Researcher: The target is a DUF3887 domain-containing protein from an Ignavibacteria bacterium, with this sequence: MNKFLLVIIVFSVSIFAQSNDERLTESIENLFAVSKQRDYTKVCDLIAYTGSDETRYLSAKLNAKNNYELQQAERIAKKIKAYVDISDSYEITSTDMVKEEDKEFLHAKIEFKSGKQILEVVFKFVEINEVLLLVEID

The starting minibinder is: SMLEEFIEEVDEDIDDEETKEVLKEEVEQLRRAMESEDYDEEEIEELFDKIMERVLATGNEKLVKLLINIRAE

In silico complex, binder last:
Amino acid sequence: MNKFLLVIIVFSVSIFAQSNDERLTESIENLFAVSKQRDYTKVCDLIAYTGSDETRYLSAKLNAKNNYELQQAERIAKKIKAYVDISDSYEITSTDMVKEEDKEFLHAKIEFKSGKQILEVVFKFVEINEVLLLVEID
Amino acid sequence: SMLEEFIEEVDEDIDDEETKEVLKEEVEQLRRAMESEDYDEEEIEELFDKIMERVLATGNEKLVKLLINIRAE
């Protein structure tokens, strides 16, 4: 097996590690991509509903046909794009599973690097239908 | 307002009087551009970029995050 194949395997294993790390990387990459594209309808698909409708609370994605929910997605996407635009790179530096009121959340600590400066931001996710959806950025 | 919160944080966190004065002037320029009848999105984006470059040079993470939140509005 040549060195290129070995590098691809090692890189692939890191990306496709099972459990929450693999799904988290996928969710972050998708969220960042659609945020940079300013496709706010698609951003709604990646954000968990946290409004007053108890049947949807942490159980459904945002609805792009609801103007308030679309505006929420837009603000989140603009924030993500702003972090990405000022940064040379970013890295997921740690993850934590946190339980609140019988619901499990996955906290991802992301470091955005801009020159010598590091910006540390926590992205909070919840699992809905086997997909990690963003709840909030801290 | 969020711009007022940013200015208050500049007063609290930035010790260099020249930097503080320039940031306040740049934020006032941004406020006027955002409130103008001749709203120019490119001008506003350039002002945000200029302020961000100055804030990044301070190394103040809180100011950077505040400015990002303002920009995302």

Modeller: All structures and effects on binding here are computed estimates, and none has been tested experimentally.

Researcher: The first candidate changes the binder's Glu61 to Ile, Lys65 to Tyr and Glu73 to Asp. In helix 4, Glu61 lies against the target's Leu119, and both it and Lys65 hydrogen-bond to the backbone of the target's Glu120. Glu73, in a loop, grazes the target's Arg75. What happens?

Modeller: Computed binding goes down, so the starting design remains the parent. The binder shifts, with Ile61 meeting the target's Ile86, Phe112, Gln117 and Leu119, and Tyr65 its Tyr83 and Leu119. Both hydrogen bonds to Glu120 disappear, and the new contacts apparently fail to compensate.

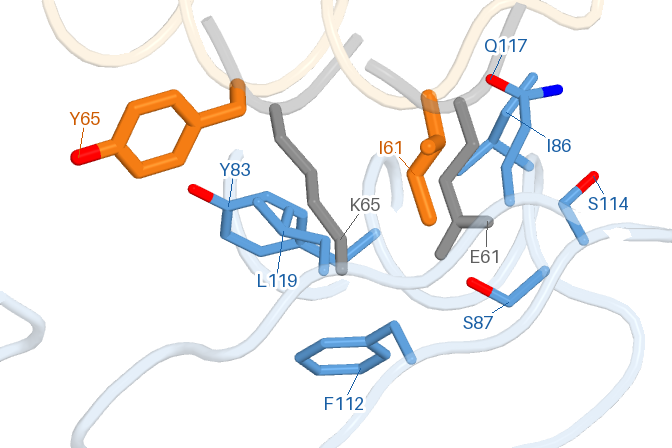
Glu61 to Ile and Lys65 to Tyr near Tyr83, Ile86 and Leu119, with old side chains gray, new ones orange and target residues blue. The close-ups each come from a single predicted structure, whose polar contacts are dashed; some don't hold up in repeat predictions, and the text doesn't count them.

Researcher: What about Arg71 to Leu with Glu73 to Gln? Arg71, in helix 4, only brushes the target's Lys78, as Glu73 does Arg75.

Modeller: This pair is predicted to improve binding and becomes the parent. Leu71 lightly touches the target's Lys78 and Ala82, while Gln73 still grazes Arg75. In binder helix 3, Phe48 gains contact with Ala82, and Glu41 and Glu45 form salt bridges to the target's Arg38. Removing a positive charge near Lys78 may help, though neither change is isolated.

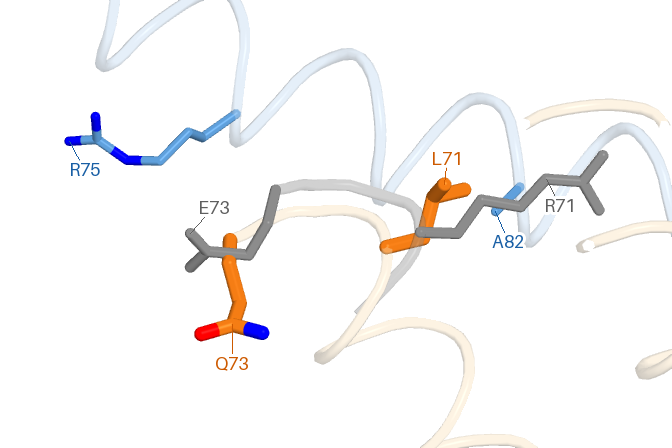
Arg71 to Leu and Glu73 to Gln beside the target's Arg75 and Ala82.

Researcher: Next come Val55 to Ala, Lys65 to His and Gln73 to Arg. Val55 has no lasting target contact, Lys65 bonds to the Glu120 backbone, and Gln73 skims Arg75.

Modeller: They are predicted to weaken binding greatly. His65 hydrogen-bonds to the target's Tyr83 and touches Leu119, but gives up the bond to Glu120. That loss could matter, as could placing Arg73 near the similarly charged Arg75.

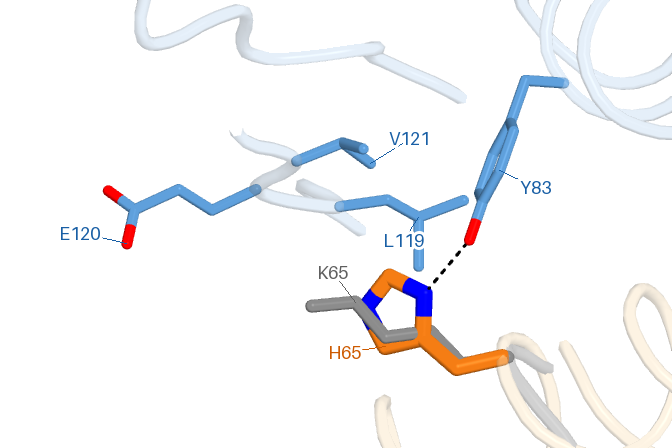
Lys65 to His with the target's Tyr83, Leu119, Glu120 and Val121.

Researcher: How do Tyr39 to Glu and Met52 to Tyr fare? Tyr39, in a loop, grazes the target's Lys78, and Met52, in helix 3, rests on its Ile86.

Modeller: Computed binding falls steeply. Glu39 finds no partner. Tyr52 still meets Ile86, but the binder's Phe48 moves from Ala82 to Ile86 and its Glu45 loses Arg38. A stiff ring replacing flexible methionine may unsettle helix 3.

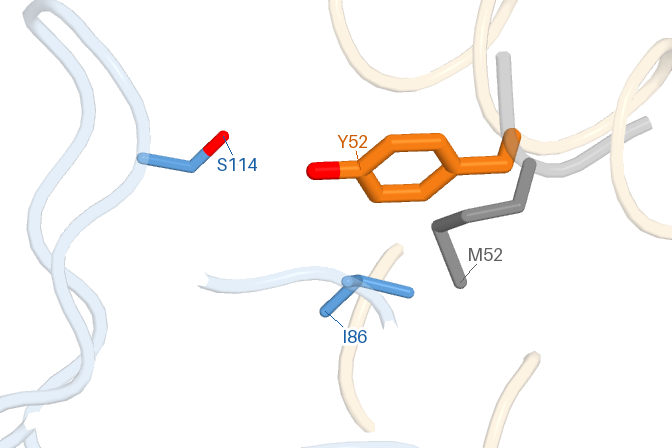
Met52 to Tyr near the target's Ile86 and Ser114.

Researcher: And Glu41 to Asp, Glu45 to Asp and Gln73 to Asp? The glutamates pair with the target's Arg38, while Gln73 brushes Arg75.

Modeller: Predicted binding is about the same, and the parent stays. Both salt bridges survive, suggesting that the long, flexible arginine can accommodate shorter acids.

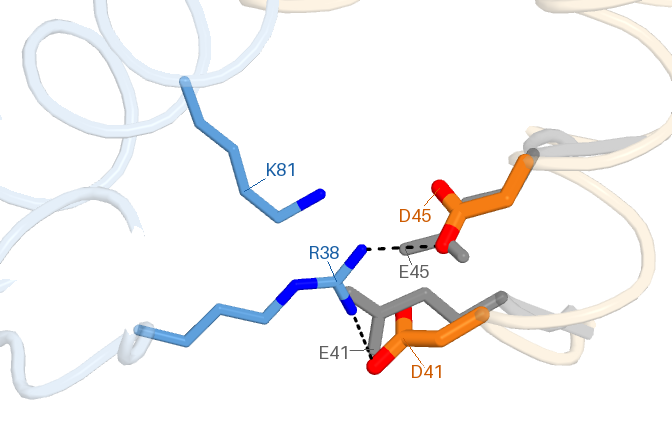
Glu41 to Asp and Glu45 to Asp with the target's Arg38 and Lys81.

Researcher: Consider Gly59 to Gln and Ala72 to His. Gly59 is a loop residue skimming the target's Gln117, and Ala72, in helix 4, sits against its Lys78 and Lys79.

Modeller: These are predicted to destabilize the complex severely. Both new residues keep the same neighbours, but the binder's Glu41 switches to Lys78, the Arg38 salt bridges vanish, and Phe48 leaves Ala82. Histidine may be too bulky here, or the loop may need glycine's flexibility.

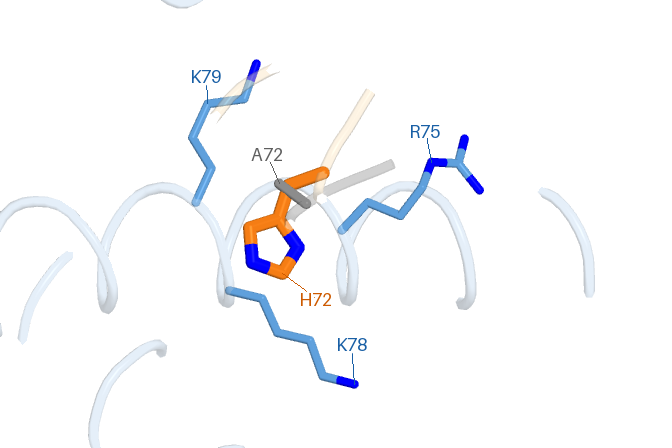
Ala72 to His beside the target's Arg75, Lys78 and Lys79.

Researcher: What of Val22 to Thr in helix 2, with Glu42 to Asp and Asp49 to Phe in helix 3? None of the old residues holds a contact with the target.

Modeller: The set is predicted to strengthen binding, and all three changes carry forward. Asp42 forms a salt bridge with the target's Arg38, Phe49 lies against its Asp85 and Ile86, and Thr22 stays off the interface. The binder's Phe48 also reaches Ile86. Extra hydrophobic cover and the new charge pair plausibly outweigh the binder's Glu45 now sitting near the negative Asp85.

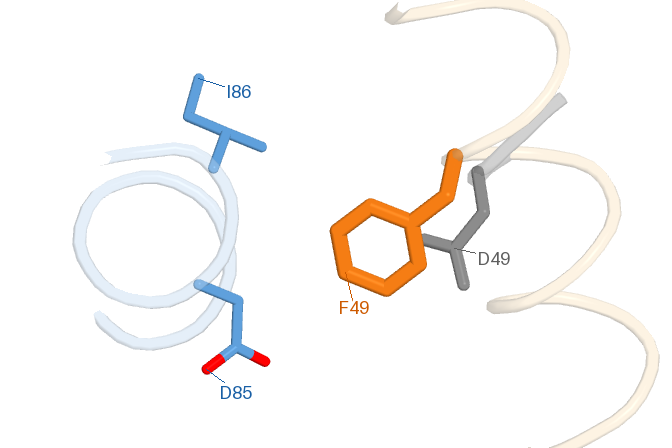
Asp49 to Phe with the target's Asp85 and Ile86.

Researcher: Now take Glu61 to Asn and Ile68 to Glu. Glu61 contacts Leu119 and the Glu120 backbone, while Ile68, in helix 4, nestles among the target's Lys79, Ala82 and Tyr83.

Modeller: They are predicted to impair binding drastically. The binder has no reliable placement, so its new contacts are unknown. Burying a charge in a largely nonpolar site is a likely cost, though Asn61 may contribute.

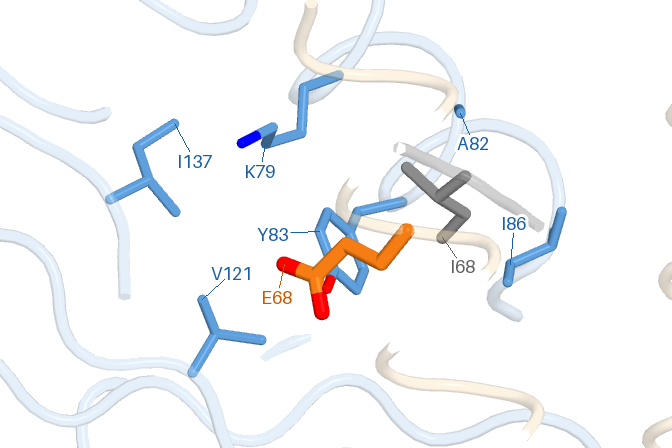
Ile68 to Glu overlaid on the parent's pose, near the target's Lys79, Ala82 and Tyr83.

Researcher: What about Leu56 to Lys, Ile68 to Phe and Ala72 to Leu? Leu56, in helix 3, grazes the target's Ser114 and Gln117. Ile68 touches Lys79, Ala82 and Tyr83, and Ala72 touches Lys78 and Lys79.

Modeller: Computed binding drops sharply, and the binder's position is uncertain. Positions 68 and 72 share a helix face, so enlarging both may hold it away from the target.

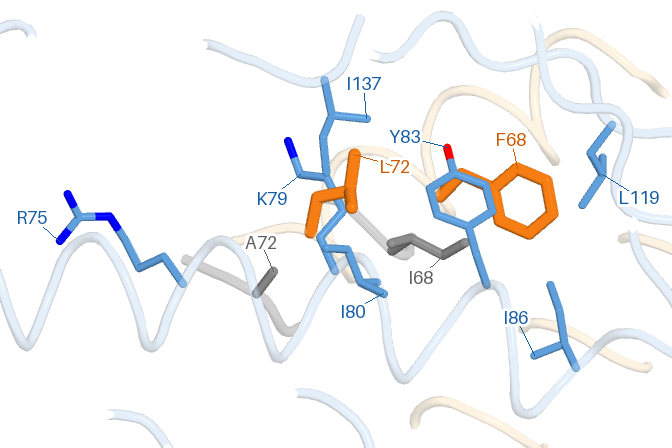
Ile68 to Phe and Ala72 to Leu overlaid on the parent's pose, near the target's Arg75, Lys79 and Tyr83.

Researcher: Another candidate has Glu41 to Pro, Leu56 to Ile and Asn60 to Thr. Glu41 pairs with the target's Arg38 and hydrogen-bonds to its Tyr40. Leu56 brushes Ser114 and Gln117, and Asn60, in a loop, brushes Gln117.

Modeller: It is predicted to diminish binding greatly. Ile56 reaches the target's Ile86, but Pro41 loses contact, and the binder's Asp42 and Glu45 lose their salt bridges too. Proline removes a charge and constrains the backbone, which may disrupt this whole acidic cluster.

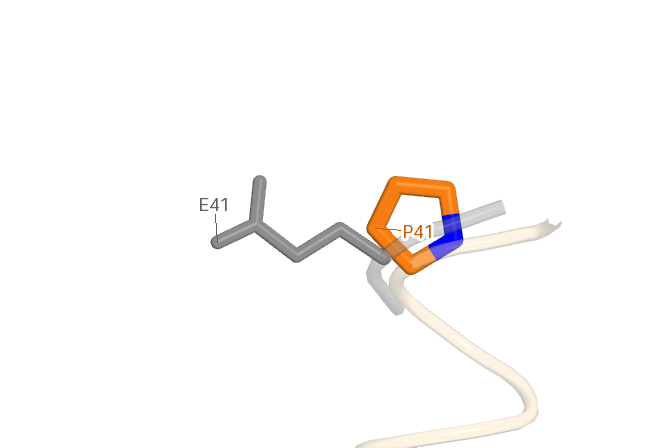
Glu41 to Pro, with the parent overlaid on the new pose.

Researcher: And Glu45 to Asp, Phe48 to Leu and Ile68 to Tyr? Glu45 bridges the target's Arg38 and Lys81, Phe48 covers Ala82 and Ile86, and Ile68 meets Lys79, Ala82 and Tyr83.

Modeller: Computed binding goes far down, with no dependable arrangement of the complex. Asp45 is tolerated in an earlier candidate, so suspicion falls more on losing the ring at 48 or crowding the site at 68.

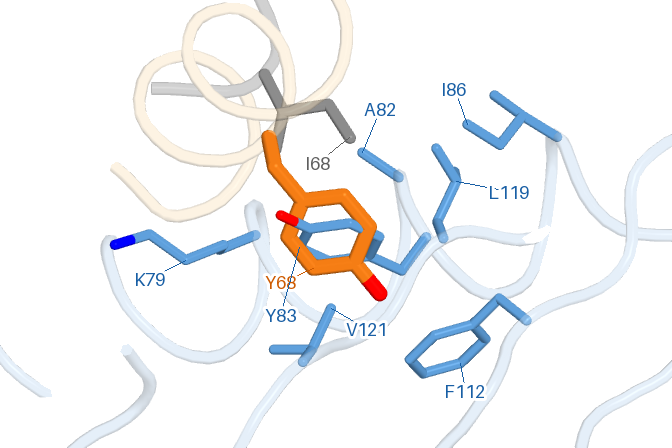
Ile68 to Tyr overlaid on the parent's pose, near the target's Ala82, Tyr83 and Ile86.

Researcher: How about Asp40 to Thr, Ala57 to Pro and Asn60 to Ser? Asp40, in a loop, and Ala57, in helix 3, make no persistent target contact. Asn60 skims Gln117.

Modeller: This combination is predicted to boost binding and becomes the parent. Thr40 and Pro57 stay off the target, and Ser60 still only skims Gln117, so the contacts do not explain the gain.

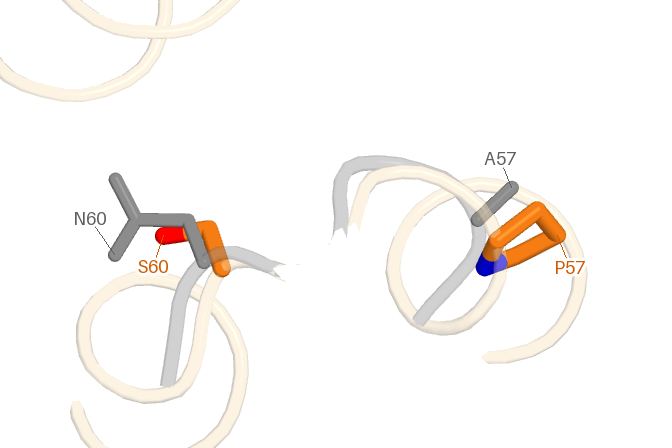
Ala57 to Pro and Asn60 to Ser in the binder.

Researcher: Suppose we pair Glu45 to Arg with Ile68 to Tyr. Glu45 bridges Arg38 and Lys81 close to Asp85, and Ile68 sits against Lys79, Ala82 and Tyr83.

Modeller: The pair is predicted to weaken binding severely, leaving the binder's placement unresolved. Arginine could repel the target's Arg38 and Lys81. Every candidate replacing Ile68 so far has this outcome, which suggests a tight fit there, although each carries other changes.

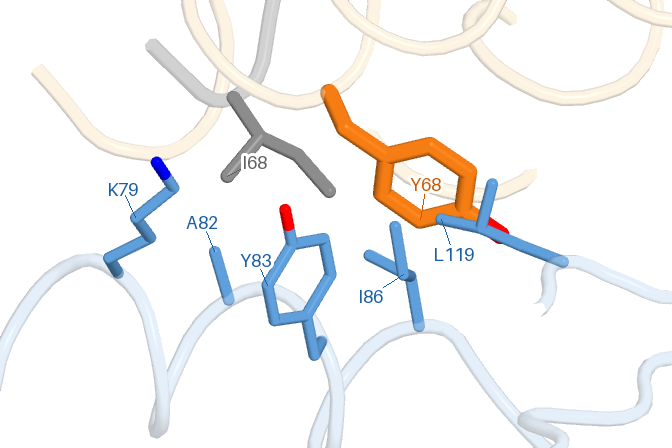
Ile68 to Tyr with the target's Lys79, Ala82, Tyr83, Ile86 and Leu119.

Researcher: What do Val64 to Ala and Asn69 to Asp do? Both are in helix 4, where Val64 touches the target's Leu119 and Asn69 hydrogen-bonds to its Lys79.

Modeller: Computed binding hardly moves, and neither is kept. Ala64 still reaches Leu119, and Asp69 makes a salt bridge with Lys79. An exposed charge pair may offer little over a hydrogen bond, since water competes for both partners.

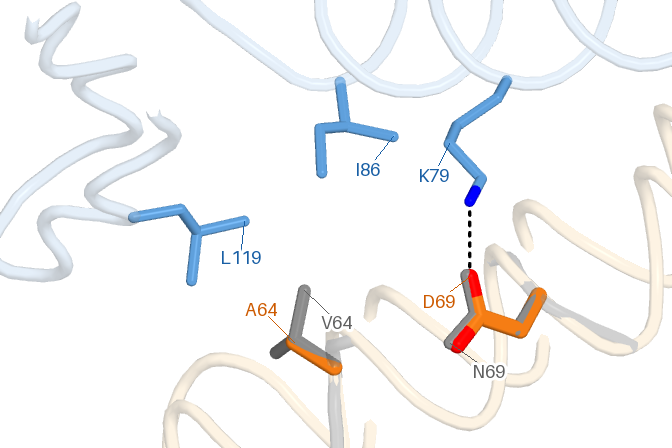
Val64 to Ala and Asn69 to Asp with the target's Lys79, Ile86 and Leu119.

Researcher: And Glu18 to Asp with Gln29 to Glu, both in helix 2 and not engaging the target?

Modeller: They are predicted to leave binding essentially unchanged, so the parent stands. Neither new residue engages the target either.

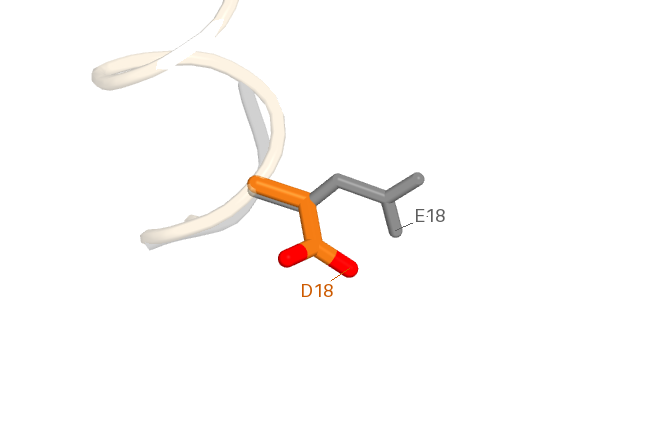
Glu18 to Asp in the binder.

Researcher: Next are Glu45 to Ala, Lys65 to Gln and Leu71 to Met. Glu45 pairs with Arg38 and Lys81, Lys65 bonds to the Glu120 backbone, and Leu71 grazes Lys78 and Ala82.

Modeller: These are predicted to destabilize the complex substantially. Ala45 loses the salt bridges, Gln65 merely brushes the target's Tyr83 and Glu120, and Met71 skims Lys78. Giving up polar anchors on both helices probably accounts for it.

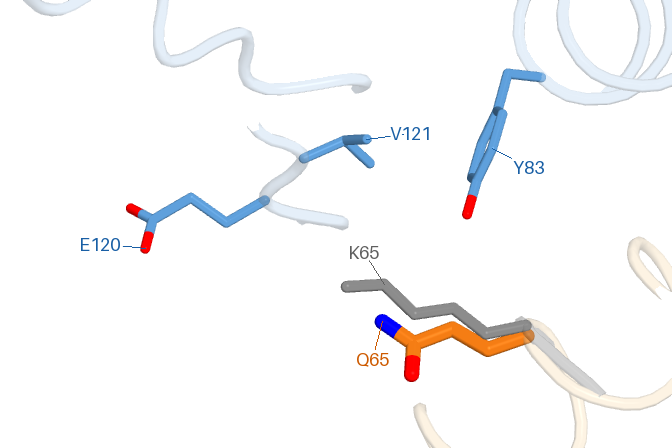
Lys65 to Gln near the target's Tyr83, Glu120 and Val121.

Researcher: What about Glu8 to Ala in helix 1, with Leu23 to Ile and Glu28 to Gln in helix 2? None has a regular partner on the target.

Modeller: Predicted binding stays about level, and the parent is retained. The replacements also lie outside the interface.

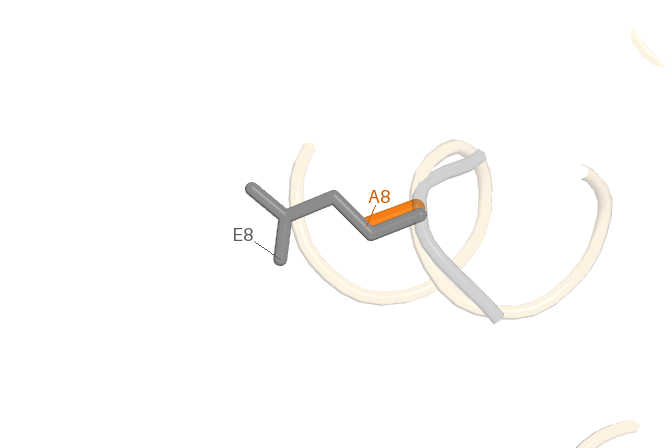
Glu8 to Ala in the binder.

Researcher: And Ile51 to Ala with Asn69 to Asp? Ile51, in helix 3, makes no lasting target contact, while Asn69 hydrogen-bonds to Lys79.

Modeller: Computed binding is much the same, so these are not adopted. Ala51 stays off the target, and Asp69 again pairs with Lys79 without evident benefit.

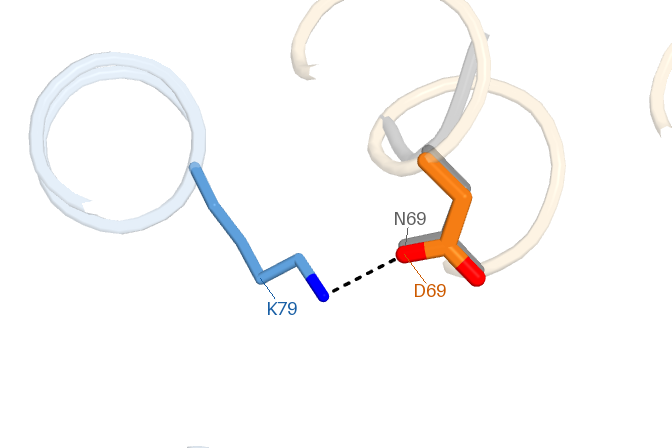
Asn69 to Asp with the target's Lys79.

Researcher: Which design is best overall?

Modeller: It is the current parent, carrying Val22 to Thr, Asp40 to Thr, Glu42 to Asp, Asp49 to Phe, Ala57 to Pro, Asn60 to Ser, Arg71 to Leu and Glu73 to Gln. Its interface is confidently modelled, and its predicted binding is far better than the starting design's.

Its sequence is: SMLEEFIEEVDEDIDDEETKETLKEEVEQLRRAMESEDYTEDEIEELFFKIMERVLPTGSEKLVKLLINILAQ

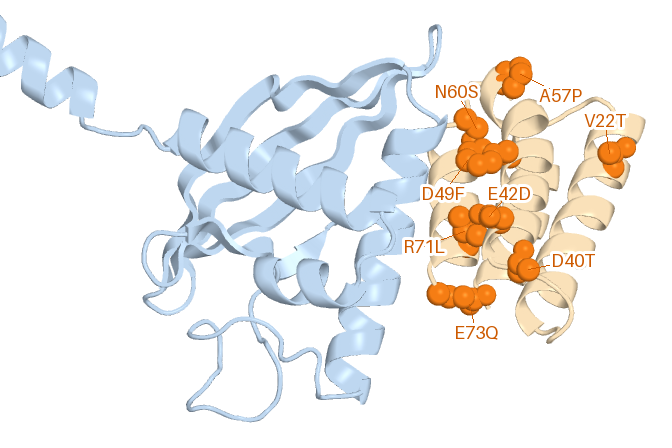
The final complex, with the target pale blue, the binder pale orange and side chains differing from the start as orange spheres.

Researcher: So what does this target want from a binder?

Modeller: The predictions favor an interface carried by binder helices 3 and 4, though grouped changes make individual preferences tentative. On helix 3, they favor acids at 41, 42 and 45 facing the target's Arg38, with 45 also reaching Lys81. Beside them, Phe48, Phe49 and Met52 give hydrophobic cover to the target's Ile86.

On helix 4, they favor Ile68 against the target's Lys79, Ala82 and Tyr83, a small alanine at 72, and leucine at 71. Glu61 and Lys65 supply hydrogen bonds to the target's Glu120 backbone. Position 64 accepts valine or alanine against Leu119, and 69 accepts asparagine or aspartate facing Lys79.

The predictions argue against charge or aromatic rings at 68, bulk at 72, removing or reversing the acids at 41 and 45, and trading the Glu120 hydrogen bonds for extra packing.